# Reading an antibody interface on Hfq

The binder, an antibody Fv, covers a patch of the RNA chaperone Hfq from Paenibacillus where the basic end of a helix meets several strands and their neighboring loops. All structures and binding changes here come from calculation, not experiment.

Target: MNEKNVNVQEYFLNQCRKREIPLKILLKNGVPVSGVLLYFDKFTILIQNNGKQSLLLKNIISTIIPLETIDLPIE

Starting design: VH: EVHLVESGGGLVQPGRSLRLSCAASGFTFNRFRMHWVRQAPGKGLEWVSDITRLADYTGYADSVKGRFTVSRDNAKNSLYLQMNSLRGEDTAIYYCAKFGVFIVTSSNDDATVWGQGTTVTVSS VL: DIQMTQSPILLSASVGDRVTITCRASQSVGSLLNWYQQRTNGSPRLLIYAASNLHSGVPSRFSGSGSGTDFTLTINSLQPDDEADYYCQQLFKTSRFTFGAGTRLEIK

The predicted pose of the binder on its target:
Amino acid sequence: MNEKNVNVQEYFLNQCRKREIPLKILLKNGVPVSGVLLYFDKFTILIQNNGKQSLLLKNIISTIIPLETIDLPIE
Amino acid sequence: EVHLVESGGGLVQPGRSLRLSCAASGFTFNRFRMHWVRQAPGKGLEWVSDITRLADYTGYADSVKGRFTVSRDNAKNSLYLQMNSLRGEDTAIYYCAKFGVFIVTSSNDDATVWGQGTTVTVSS
Amino acid sequence: DIQMTQSPILLSASVGDRVTITCRASQSVGSLLNWYQQRTNGSPRLLIYAASNLHSGVPSRFSGSGSGTDFTLTINSLQPDDEADYYCQQLFKTSRFTFGAGTRLEIK
Repeated sequence: MNEKNVNVQEYFLNQCRKREIPLKILLKNGVPVSGVLLYFDKFTILIQNNGKQSLLLKNIISTIIPLETIDLPIE
Repeated sequence: EVHLVESGGGLVQPGRSLRLSCAASGFTFNRFRMHWVRQAPGKGLEWVSDITRLADYTGYADSVKGRFTVSRDNAKNSLYLQMNSLRGEDTAIYYCAKFGVFIVTSSNDDATVWGQGTTVTVSS
Repeated sequence: DIQMTQSPILLSASVGDRVTITCRASQSVGSLLNWYQQRTNGSPRLLIYAASNLHSGVPSRFSGSGSGTDFTLTINSLQPDDEADYYCQQLFKTSRFTFGAGTRLEIK
């Protein structure tokens, strides 16, 4: 077993942020939010849609759908 | 008001270099991916290059890859295009642009913006 | 790269006509498609964003429709000032926001 497992959430979010991949985010209540990821930390993500920012608490997010596939760095 | 102003165009000989600049104002420059688009005389719009807001990634059209380099200076609200090994087919008006993505409601003033362009002529 | 095919290349019409311009993408771009107008000696002007949304300040005689690969720009009741070149642009992937080759609209 690999001692250093890939942190899927951190890797995924970093790729989205660095590559500025457009995201469709589904909230737990089904409301969609779209934009580009500017910043994230342990509890939050900050997205921008046409100059308007939305800070989302991770615990209200159901799904993050990138428009481009994010490949994991191992197998 | 949001403005993009290109400069640095001119007449140059094939094989020479030219550096274009784009000064941005009226929006938070370091929060947007920026683009270069060109238009040859009597021709359509051609996407040339882009750069992410913090310059982590750049992209180029195949026709300019290896010859052109896009860069930005966020402290100066400026976008640049270094054009090396210029050819006749690089003759065009070059536009600096910001494109809005995910516009799902009526637009706001910072969605999509074009500059007025700067003309590059590559001729013997 | 996603190829954007516009038709017709040249369109000639009279004031008051209804004209349509089509744009076909080589792969699905969802609704991430813009339409631009460019008058002689002008910069491109955004008309329609996200396939069907009218940009602020654009006359309501302009409209856009479509999703996936097939898109249409419609001009109802053509006006003299509508003489211009028109371009579609896909914004689907994070790079290479490619344009159609353009449609020149001439007023008889």

Numbering is sequential along each chain. Binder residues are marked VH or VL, and unmarked residues belong to Hfq. Each variant is compared with the working design, the best so far.

## 1. VH R31L, VH S107D and VL T94P

Problem: What do leucine, aspartate and proline do across three loops?

Solution: The trio is predicted to diminish binding and is dropped. Originally, the VH R31 backbone hydrogen-bonds to Q48, VL T94 hydrogen-bonds to E68, and VH S107 has no consistent partner. The variant cannot be placed reliably, so the cause is unclear.

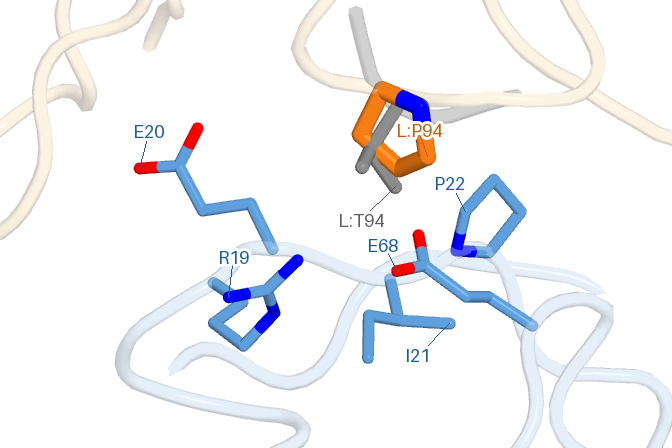
VL T94P near E68, with the old side chain gray, the new orange and target residues blue. Only one of the repeated predictions is pictured each time, with dashes for its possible hydrogen bonds; the text counts only contacts that most of the models share.

## 2. VH R33E, VH R53Y and VH I103L

Problem: What happens when two arginines and an isoleucine are replaced?

Solution: The calculation disfavors this variant, and it is discarded. Both arginines form salt bridges with E20, while VH I103 rests against N50. No trustworthy new pose emerges. Losing those bridges and bringing an acid near E20 plausibly hurts, though no change is isolated.

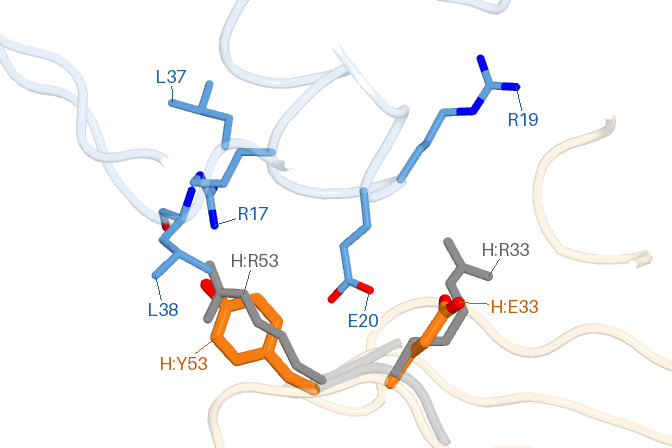
VH R53Y and VH R33E near E20 and L38, overlaid on the earlier pose.

## 3. VH R31L

Problem: How does this CDR-H1 leucine fare alone?

Solution: It is predicted to boost binding and enters the working design. The backbone hydrogen bond to Q48 survives, VH R33 gains packing against E20, and VH R53 gains a hydrogen bond to Y39. Leucine may suit the nearby hydrophobic L38 better than arginine does.

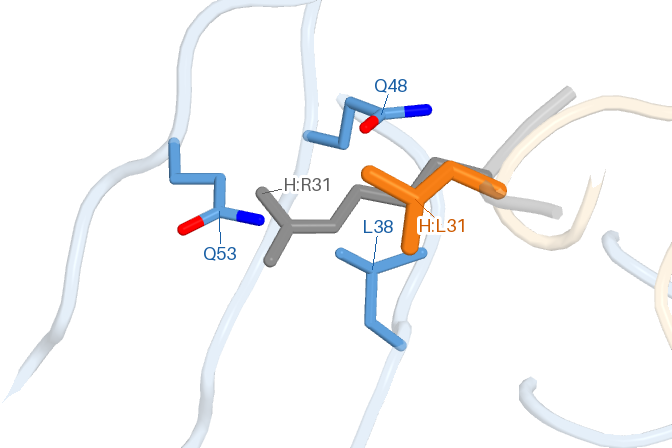
VH R31L beside L38 and Q48.

## 4. VH V101P

Problem: Does proline suit this CDR-H3 position?

Solution: The change is computed to be strongly unfavorable and is rejected. Valine only grazes P22, yet proline leaves no dependable pose. Its ring restricts the backbone, which may distort the loop.

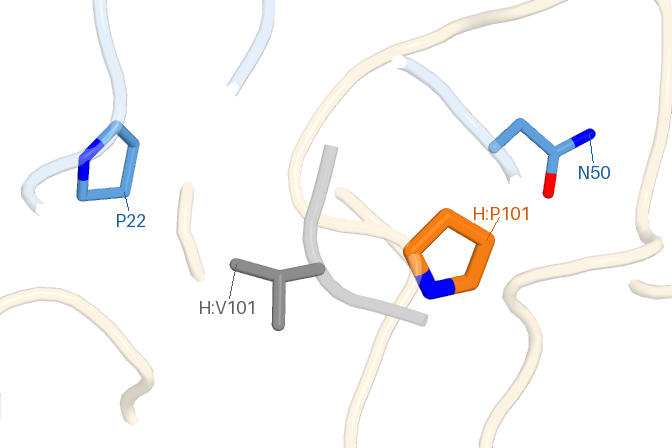
VH V101P near P22 and N50.

## 5. VH A111G, VL L32Y and VL T94V

Problem: What follows from trimming CDR-H3 and changing two VL side chains?

Solution: The calculation favors the set, and all three carry forward. VL Y32 packs against L67, which leucine only brushed. VL V94 gives up threonine's hydrogen bonds to E68 and lies against I21 and E68. VH position 111 still just skims N50. Better nonpolar packing may explain the gain, but credit cannot be divided.

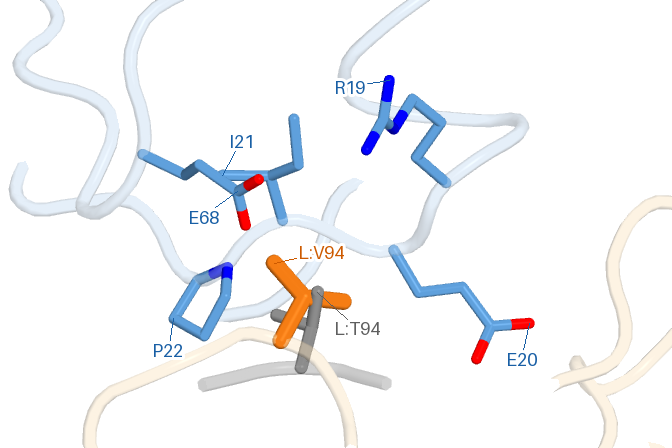
VL T94V near I21 and E68.

## 6. VH Y57E, VH V104E and VH S107D

Problem: How are three added acids received?

Solution: They are predicted to diminish binding sharply and are left behind. VH Y57 had packed against K18 and R19, while VH V104 and VH S107 lightly touched N49 and K52, respectively. No convincing pose remains, so nearby positive charges apparently do not guarantee a welcome for acids.

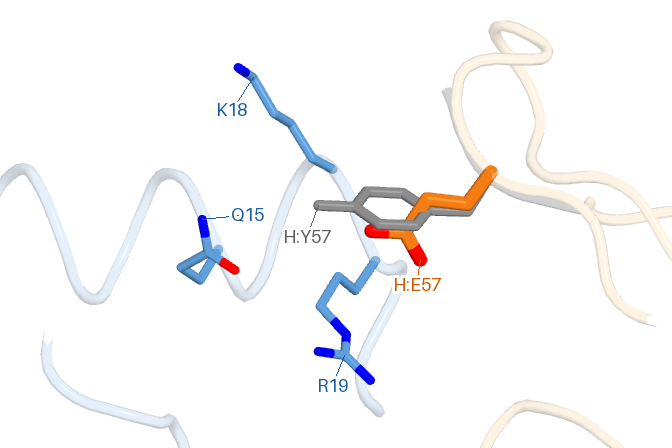
VH Y57E near K18 and R19, overlaid on the earlier pose.

## 7. VH F32A, VH T52N and VL V94F

Problem: What if one aromatic ring goes, another arrives and a threonine becomes asparagine?

Solution: This combination is computed to be unfavorable and is not kept. VH A32 loses phenylalanine's contact with N50. VH N52 trades packing on R19 for a hydrogen bond to the K18 backbone, and VL F94 packs on P22 instead of I21. VH L31 also loses its bond to Q48. The new contacts seem not to repay the losses.

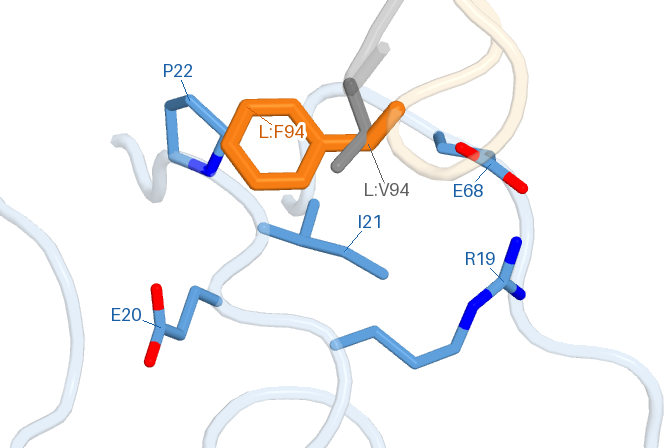
VL V94F near I21, P22 and E68.

## 8. VH F102Y, VH I103N and VL V94Y

Problem: How do more polar side chains fare in the two CDR3 loops?

Solution: They are disfavored by the calculation, so the working design stands. VH F102 had spread over P22, S34, G35, V36 and N49, whereas tyrosine leans on N50. VH position 103 stays marginal, and VL Y94 leaves I21 and E68 for P22. Losing phenylalanine's broad footprint is a plausible cause.

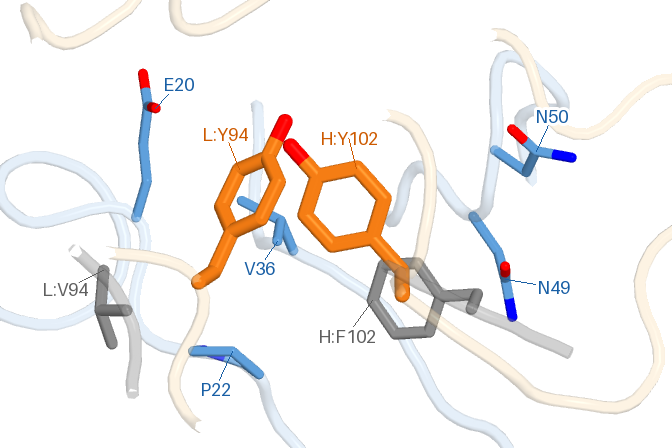
VL V94Y and VH F102Y near P22 and N50, with the old binder overlaid on the new pose.

## 9. VH L31K

Problem: What does lysine do at this CDR-H1 position?

Solution: A large loss of binding is predicted, and leucine stays. In the working design it packs against L38 and bonds to Q48 through its backbone; lysine yields no credible pose. Hydrophobic contact appears preferable, though charge alone cannot explain the severity, since the original arginine supported a pose.

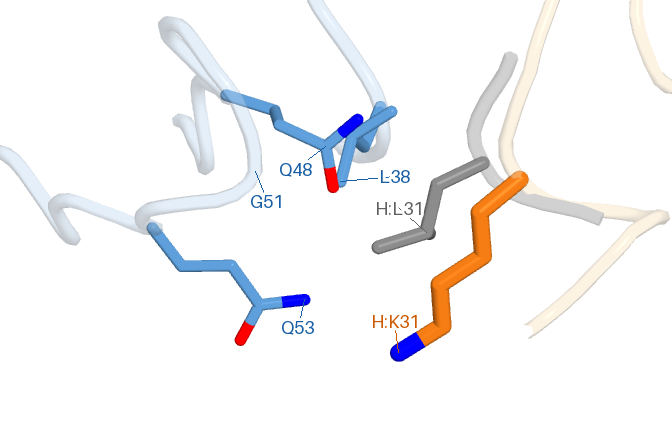
VH L31K beside L38 and Q48.

## 10. VH V104A

Problem: Does shortening this CDR-H3 side chain matter?

Solution: Predicted binding is essentially unchanged, and valine is retained. Valine hardly reaches N49 and alanine makes no lasting contact, suggesting that this side chain contributes little directly.

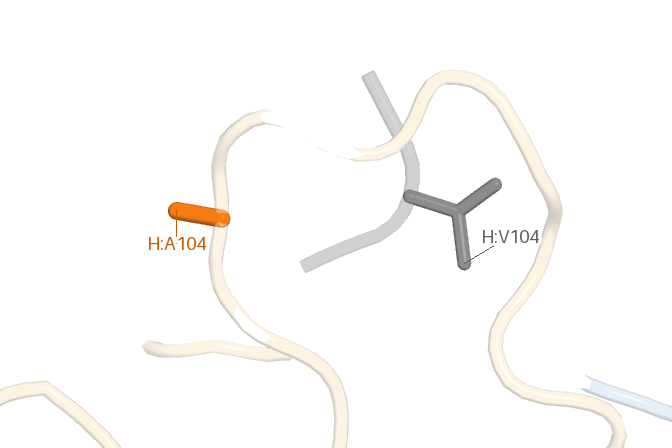
VH V104A, with the old binder overlaid on the new pose and no target residue close enough to draw.

## 11. VH D56E, VH G100N and VL F92I

Problem: What comes of a longer acid, a new amide and a smaller hydrophobic group?

Solution: Together they are computed to be favorable, and all join the working design. VH E56 keeps aspartate's packing on K18 and adds a salt bridge with R17, perhaps through its extra reach. VH N100 hydrogen-bonds to N49 and packs against N50, where glycine had no stable contact. VL I92 loosens the contact with L67. Nearby, VH K98 bonds to N50 and VH F102 extends onto L23 and K24. No single change can claim the gain.

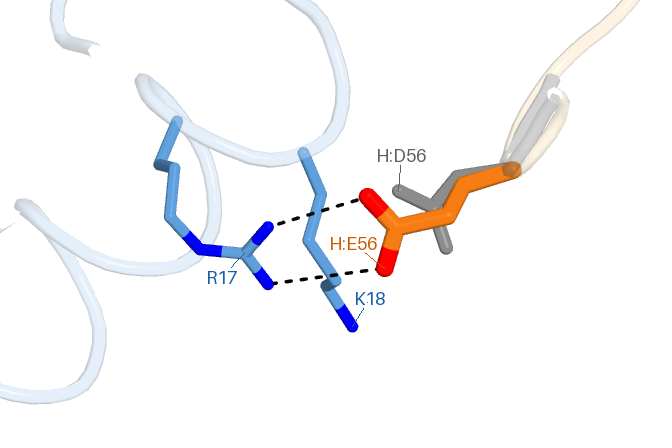
VH D56E beside R17 and K18.

## 12. VH Y57E

Problem: How does glutamate alone fare beside the basic helix?

Solution: The calculation disfavors it, and tyrosine stays. Glutamate still packs against K18 and R19 but forms no salt bridge, while VH K98 and VH N100 lose contacts with N50. A broad ring may cover these long side chains better.

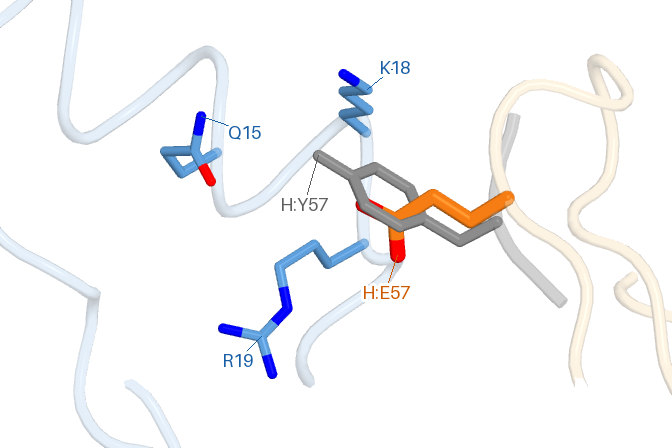
VH Y57E beside K18 and R19.

## 13. VH V101P

Problem: Does proline behave differently now that its neighbor is VH N100?

Solution: It is again predicted to diminish binding, though less severely, and is rejected. Proline preserves valine's packing on P22, but VH K98 and VH N100 lose their N50 contacts and VH F102 leaves L23. Altered loop shape could explain both proline results.

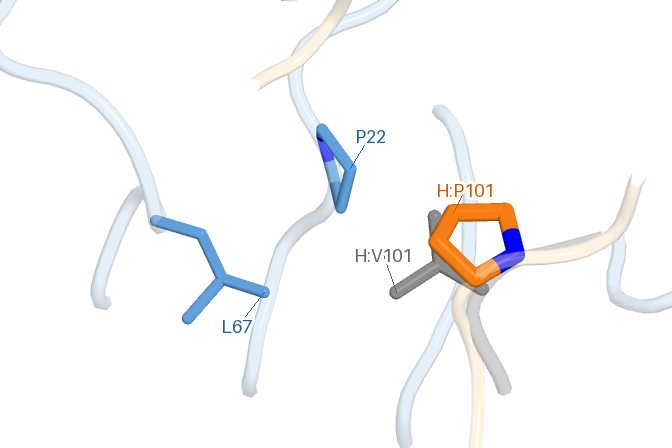
VH V101P near P22 and L67.

## 14. VH F102V, VH S107Y and VL Y32F

Problem: What does redistributing the aromatic side chains do?

Solution: The result is computed to be unfavorable and is set aside. VH V102 loses phenylalanine's entire footprint, including its backbone bond to N49. VH Y107, like serine, stays peripheral near K52, and VL F32 keeps the L67 contact. Position 102 is the likeliest cause, although it is not isolated.

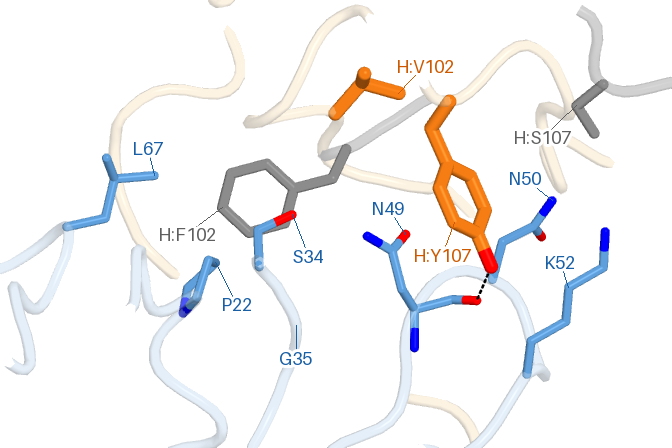
VH F102V and VH S107Y near P22, G35, N49 and K52.

## 15. VH V104E

Problem: Can this outlying CDR-H3 position take a charge?

Solution: Glutamate is predicted to diminish binding, so valine remains. It only brushes N50, where valine had no regular contact, while VH K98 loses its bond to N50 and VH L31 leaves L38. Since alanine was tolerated earlier, the charge or extra length may unsettle the loop.

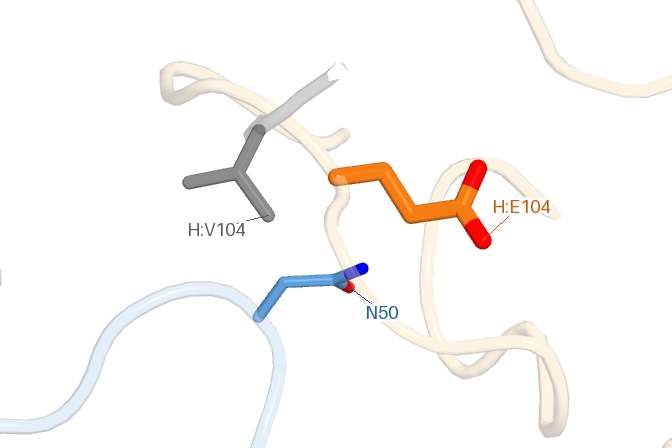
VH V104E near N50, with the old binder overlaid on the new pose.

## What this surface asks of a binder

The best design is variant 11, carrying VH R31L, D56E, G100N and A111G with VL L32Y, F92I and T94V. It is predicted to bind far better than the start, with moderate confidence in the modelled interface.

Final design: VH: EVHLVESGGGLVQPGRSLRLSCAASGFTFNLFRMHWVRQAPGKGLEWVSDITRLAEYTGYADSVKGRFTVSRDNAKNSLYLQMNSLRGEDTAIYYCAKFNVFIVTSSNDDGTVWGQGTTVTVSS VL: DIQMTQSPILLSASVGDRVTITCRASQSVGSYLNWYQQRTNGSPRLLIYAASNLHSGVPSRFSGSGSGTDFTLTINSLQPDDEADYYCQQLIKVSRFTFGAGTRLEIK

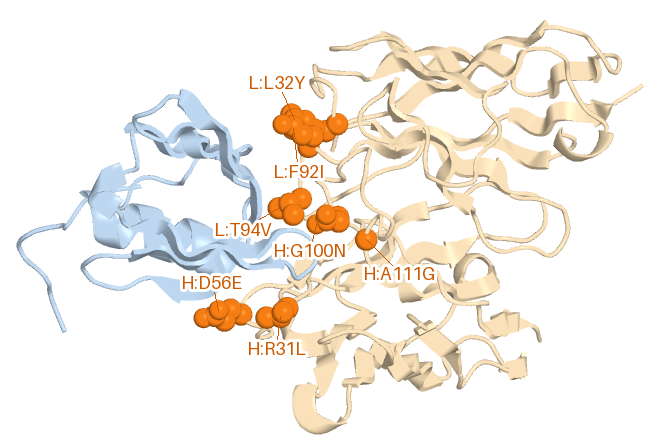
The final complex, with Hfq pale blue, the binder pale orange and side chains that differ from the start as orange spheres.

Along the helix and adjoining loop, the predictions favor keeping arginines at VH 33 and 53 around E20, and tyrosine at VH 57 against K18 and R19. Beside L38, they favor leucine at VH 31. In CDR-H3, they favor valine at VH 101 against P22 and phenylalanine at VH 102 across the strands, though the phenylalanine and those arginines were replaced only in combinations.

Also favored as parts of groups are glutamate at VH 56 reaching R17, asparagine at VH 100 meeting N49 and N50, tyrosine at VL 32 on L67, and valine at VL 94 near P22 and E68. The predictions argue against lysine at VH 31, proline at VH 101 and glutamate at VH 57 or 104.